# Mutating a minibinder against a DUF4936 family protein

The starting design is an 85-residue helical minibinder that lies against a mostly helical surface of its target, a DUF4936 family protein from Niveibacterium (possibly one domain of it). All structures and outcomes here are computed predictions, and none comes from an assay.

Target: MSHLYIYYRIRPGTHETASVLAHAMLASLAQYAGHGRLMRRADDAETWMEVYEDVRSAPALLAAREHAVSSSGFAELIVGGAMHVEHFLPLEAQACA

Starting design: NKVVKFLEKKLEKLIEIAVELELSEKEIEEMMKYFGKAVALLYKLNKGIEDEKFLKALEKAAFENFKSYFFEEVRERRKEKAKKQ

From the binder's second helix, Leu41 rests on target Thr17 and Val20, and Leu45 on Leu21. Binder Ile49, in the following loop, meets Ser71 and Ser72. The third helix lays Lys53, Phe54, Ala57, Leu58, Ala61 and Asn65 along the target between Val20 and Gln31, with Lys53 hydrogen-bonded to Gln31 and Phe54 also reaching Ala68 and Ser72.

Each round mutates the baseline, the best design so far, and is compared with it. Mutated residues always belong to the binder.

## Round 1: Ala61Ile

Ala61 sits against target Val20, His23 and Ala24. What does a larger hydrophobic side chain do here?

Predicted affinity falls, and the binder has no reliable placement. Isoleucine branches next to the backbone, which may be awkward where helices approach closely. The baseline stays.

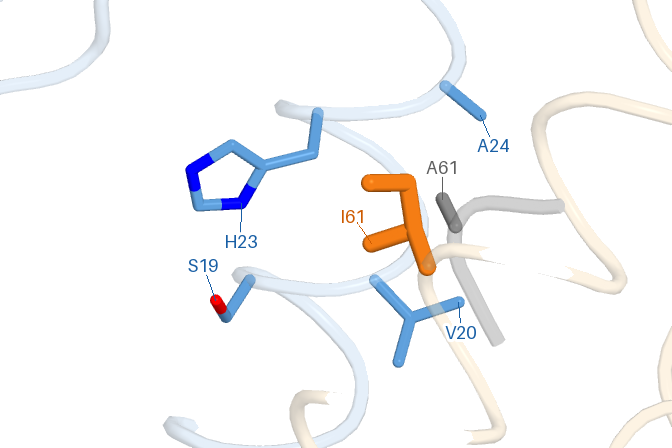
Ala61Ile beside target Ser19, Val20, His23 and Ala24, with the old side chain gray, the new one orange and target residues blue. Here and below, any dashes link polar atoms that lie close in one sampled model; the text counts only contacts that most of the models share.

## Round 2: Phe54Ile

Phe54 nestles among target Ala24, Met25, Ser28, Ala68 and Ser72. How does an aliphatic replacement compare?

It is predicted to be very harmful, leaving the docking uncertain. Isoleucine probably cannot fill the space that the ring spans between target helices. Phe54 is kept.

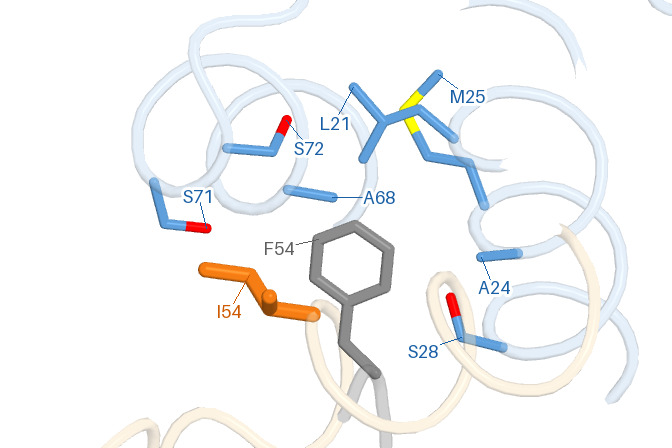
Phe54Ile, overlaid on the baseline pose, near target Ala24, Met25, Ser28, Ala68 and Ser72.

## Round 3: Leu42Ile

Leu42, in the second helix, makes no lasting contact with the target. What follows from swapping it for its isomer?

Predicted affinity rises, and Leu42Ile enters the baseline. Ile42 has no lasting contact either, and binder Lys53 stops packing against target Gln31. These contacts do not explain the gain.

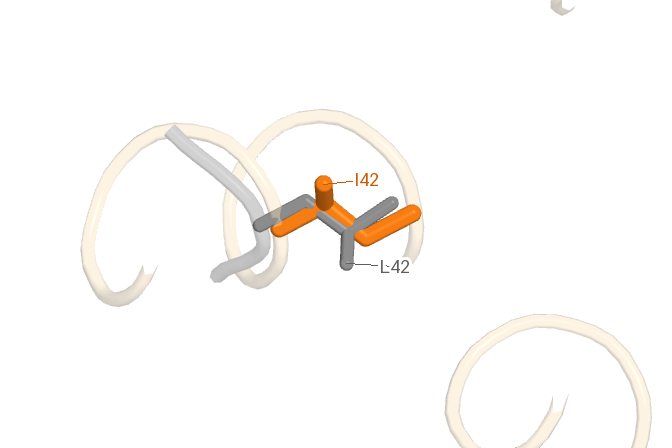
Leu42Ile, with no target residue close enough to draw.

## Round 4: Phe54Tyr + Ala57Glu

Phe54 occupies its pocket, and Ala57 lies against target Ala24 and Ser28. How does the interface take an added hydroxyl and a carboxylate?

Predicted affinity falls steeply, and no trustworthy complex emerges. Either group could be costly to bury in a tight space, but their effects cannot be separated. Both mutations are dropped.

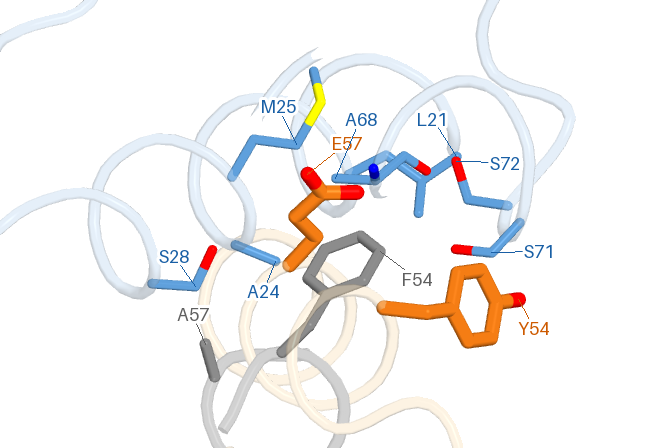
Phe54Tyr + Ala57Glu, overlaid on the baseline pose, near target Ala24, Met25, Ser28 and Ser72.

## Round 5: Lys53Glu + Phe54Leu

Lys53 now leans on target Ser28, beside Phe54 in its pocket. What happens when the charge is reversed and the ring becomes leucine?

The pair is predicted to be very harmful and is discarded. The binding position is unresolved. Loss of the ring is a plausible cause, given round 2, though the charge reversal may contribute.

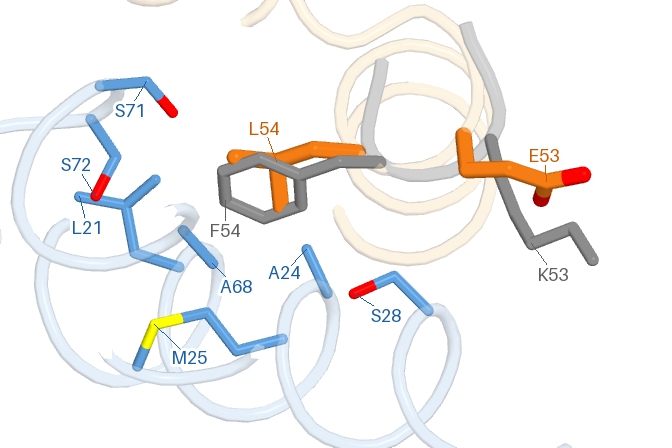
Lys53Glu + Phe54Leu, with target Ala24, Met25, Ser28, Ala68 and Ser72.

## Round 6: Asn46Ser

Asn46, late in the second helix, has no consistent partner on the target. What does a smaller polar residue do?

The mutation is predicted to be helpful and is carried forward. Ser46 gains no regular contact, so the interface offers no explanation; an effect on the binder's own shape is possible.

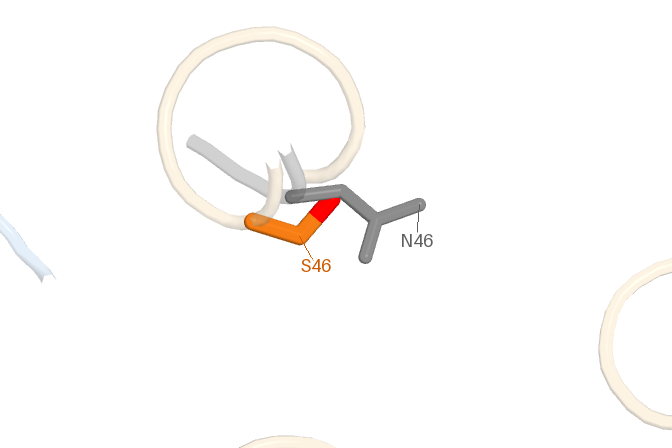
Asn46Ser, with no target residue within drawing range.

## Round 7: Ala57His

Ala57 faces target Ala24 and Ser28. How does an imidazole ring fare there?

Predicted affinity falls, so alanine remains. His57 keeps those contacts and adds Ala27, while binder Ala61 picks up His23 and binder Ile49 loses Ser71. The ring may nudge the binder out of its preferred seat, showing that added contacts need not mean a better fit.

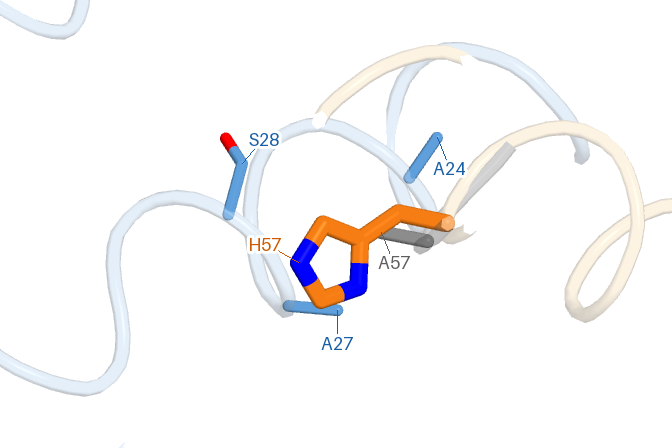
Ala57His against target Ala24, Ala27 and Ser28.

## Round 8: Ile28Lys

Binder Ile28, in the second helix, does not regularly touch the target. What is the effect of a positive charge here?

It is predicted to be harmless but no improvement, and the baseline stands. Lys28 also stays off the interface, which probably explains the indifference.

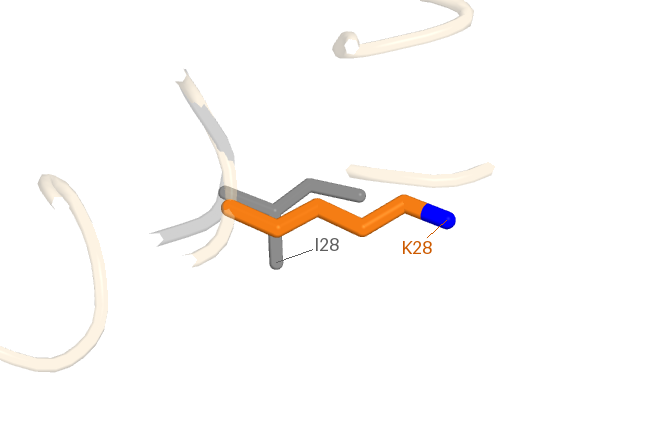
Ile28Lys, with no target residue near enough to show.

## Round 9: Lys2Met + Ala57His

Lys2, in the first helix, has no stable target contact, while Ala57 meets target Ala24 and Ser28. How do these mutations behave together?

Predicted affinity falls, and neither is kept. Met2 finds no partner, and His57 again adds Ala27. Binder Ala61 gains His23, but Ile49 loses Ser71 and Phe54 loses Ala68. Histidine is the likely cause, since it was unfavorable alone.

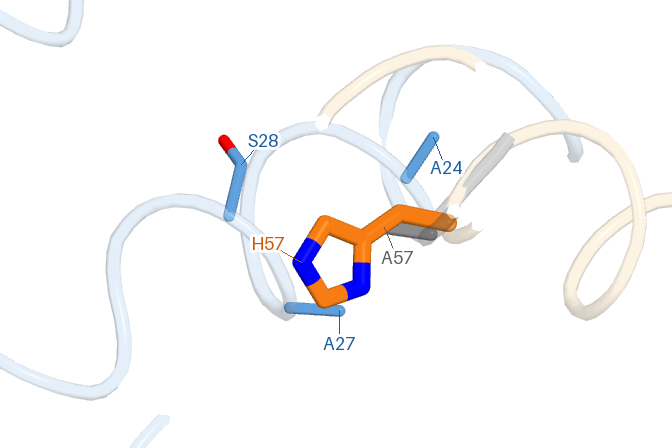
Ala57His beside target Ala24, Ala27 and Ser28.

## Round 10: Gly48Asn

Gly48, in the loop, just grazes target Ser71. What does giving it a side chain change?

Predicted affinity holds about level, and glycine stays. Asn48 also only brushes Ser71, while binder Ile49 loses Ser72. Asparagine can adopt many of the turn conformations that glycine favors, which may explain the tolerance.

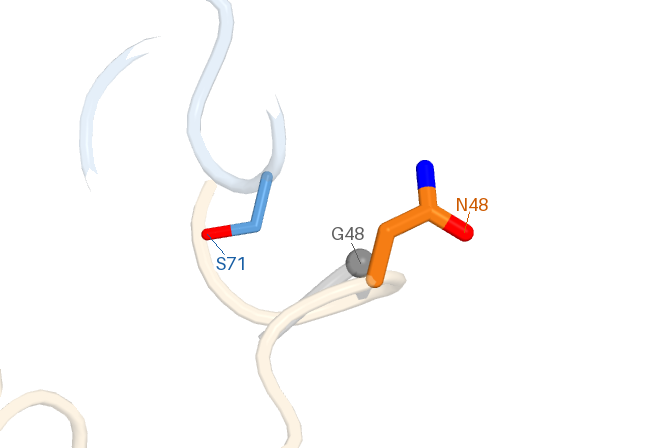
Gly48Asn next to target Ser71.

## Round 11: Ala62Gly

Ala62, in the third helix, makes only glancing contact with target Val20. How much does its methyl group matter?

Removing it is predicted to be very harmful, and the binder has no dependable pose. So faint a contact hardly explains this; more likely, glycine destabilizes the helix carrying much of the interface. Ala62 is retained.

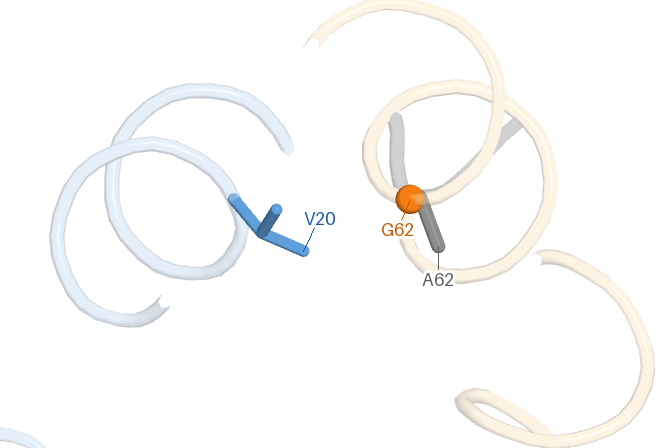
Ala62Gly near target Val20.

## Round 12: Ala61Glu

In this baseline, Ala61 contacts target Val20 and Ala24. How does a long, acidic side chain compare?

The swap is predicted to be harmless, without earning a place in the baseline. Glu61 keeps Ala24 and trades Val20 for His23. Unlike isoleucine in round 1, glutamate is unbranched near the backbone and may bend toward solvent, so shape seems to matter more than size.

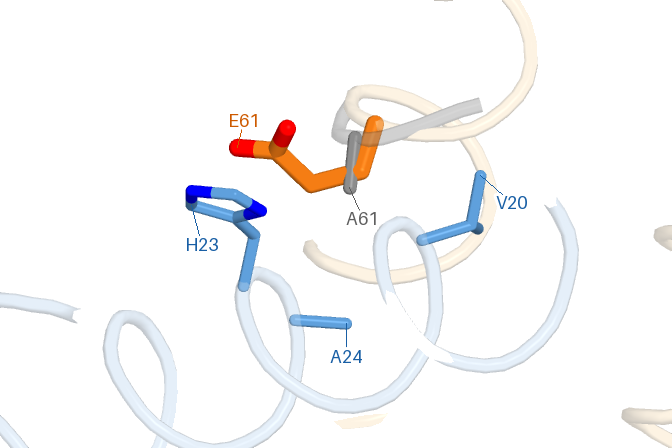
Ala61Glu with target Val20, His23 and Ala24.

## Round 13: Leu41Lys

Leu41 covers target Thr17 and Val20. What happens when lysine takes its place?

Predicted affinity is essentially unchanged, and the baseline remains. Lys41 holds neither contact, suggesting that leucine's packing here contributes little.

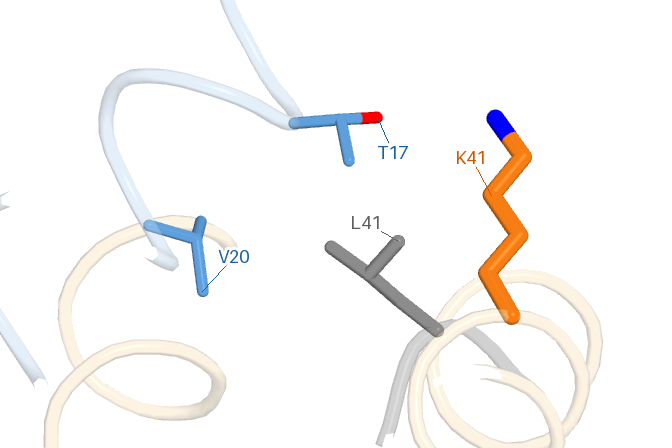
Leu41Lys near target Thr17 and Val20.

## Round 14: Leu45Gln + Ile49Ala

Leu45 presses on target Thr17 and Leu21, and Ile49 on Ser71 and Ser72. What comes of making one polar and the other small?

Predicted affinity falls sharply, with no convincing bound arrangement, and the pair is set aside. Both mutations remove hydrophobic surface, a likely reason, but neither is tested alone.

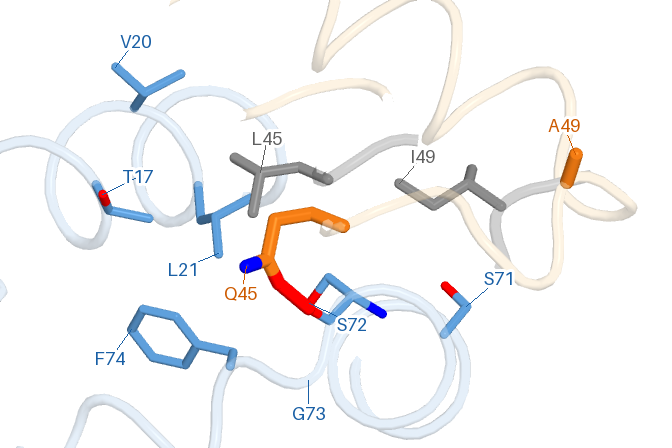
Leu45Gln + Ile49Ala among target Thr17, Leu21, Ser71, Ser72 and Gly73.

## Round 15: Leu58Lys

Leu58, in the third helix, rests on target Ala24. How does lysine fare at this position?

The mutation is predicted to be very harmful, and the binder's placement becomes unclear. Unlike position 41, this site may be too enclosed for a charge to reach water, and leucine may also support the binder's core. Leu58 stays.

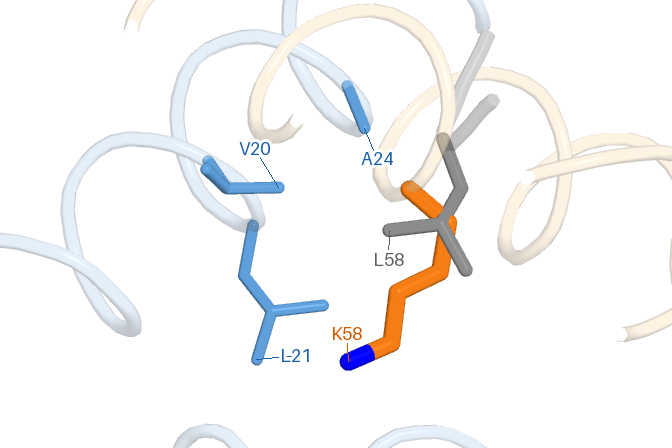
Leu58Lys, overlaid on the baseline pose, near target Val20, Leu21 and Ala24.

## Round 16: Phe54Thr

Phe54 still spans target Ala24, Met25, Ser28, Ala68 and Ser72. With serines lining the pocket, how does a small hydroxyl-bearing residue do?

Predicted affinity falls a long way, and no reliable pose is found. Threonine presumably leaves much of the pocket empty, as isoleucine seems to. It is not adopted.

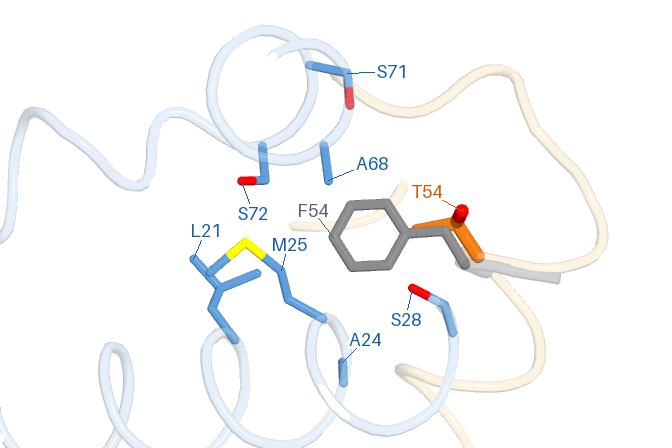
Phe54Thr, overlaid on the baseline pose, with target Ala24, Met25, Ser28, Ala68 and Ser72.

## Round 17: Leu41Gln + Leu45Phe

Leu41 touches target Thr17 and Val20, and Leu45 touches Thr17 and Leu21. What results when one becomes an amide and the other an aromatic ring?

Predicted affinity rises, and both mutations join the baseline. Gln41 only skims Thr17, whereas Phe45 keeps leucine's partners and extends to Gly73, Glu76 and Leu77. Binder Tyr34 now packs against and hydrogen-bonds to target Glu16, and binder Ile42 meets Val20. The ring plausibly fills a broader hydrophobic patch, but the gain can be credited only to the pair.

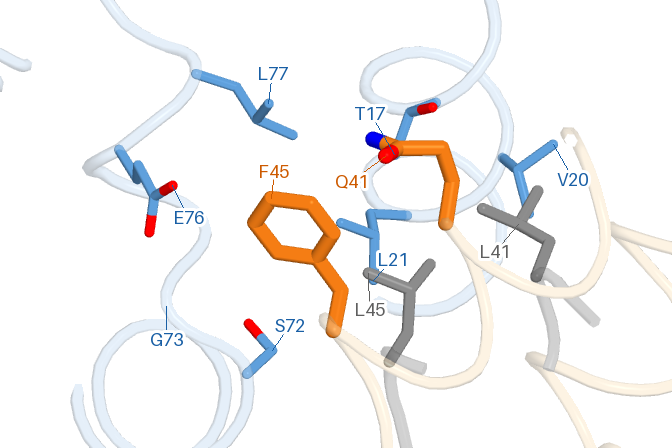
Leu41Gln + Leu45Phe with target Thr17, Val20, Leu21, Gly73, Glu76 and Leu77.

## Round 18: Phe54Asn

Phe54 lies between target Ala24, Met25 and Ser28 on one side and Ala68 and Ser72 on the other. What does a flat, polar amide do in its place?

It is predicted to be very harmful, leaving the complex ill-defined. Asparagine is smaller and costly to remove from water, so it probably cannot reproduce the ring's packing. The baseline is unchanged.

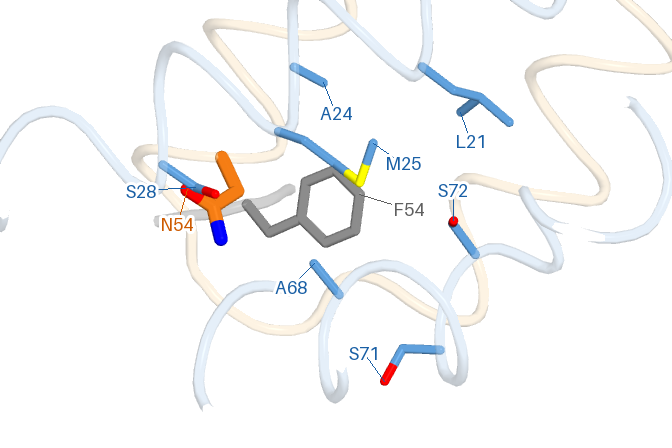
Phe54Asn among target Ala24, Met25, Ser28, Ala68 and Ser72.

## The final design

The best design comes from round 17 and carries Leu41Gln + Leu42Ile + Leu45Phe + Asn46Ser. Its predicted affinity is far above that of the start, and its interface is modelled with confidence.

Final design: NKVVKFLEKKLEKLIEIAVELELSEKEIEEMMKYFGKAVAQIYKFSKGIEDEKFLKALEKAAFENFKSYFFEEVRERRKEKAKKQ

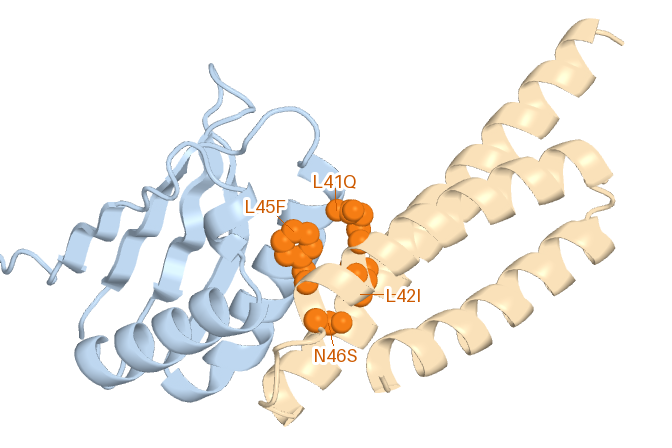
The whole final complex, with the target pale blue, the binder pale orange and side chains that differ from the start as orange spheres.

## What this target wants from a binder

The predictions favor a hydrophobic center built around binder Phe54, wedged between the target's Ala24–Ser28 stretch and Ala68 and Ser72. Every design replacing it fares far worse, although tyrosine and leucine appear only alongside other mutations. They also favor Leu58 over target Ala24 and, on evidence from paired mutations, Phe45 across Thr17, Leu21 and Leu77, with Ile49 against Ser71 and Ser72.

Where the third helix runs close to the target, the predictions favor alanine at binder position 57, alanine or glutamate at 61, and helix-supporting alanine at 62. Position 41 accepts polar residues. Ile42 and Ser46 are favored for reasons their contacts left unclear when they were introduced.

At the rim of the final model, binder Tyr34 and Asn65 hydrogen-bond to target Glu16, and binder Lys44 forms a salt bridge with Glu76, though no round mutates these residues.

The changes predicted to be worth avoiding are loss of the phenyl ring at 54, histidine at 57, lysine at 58, isoleucine at 61, glycine at 62, and removing hydrophobic bulk from 45 and 49 together.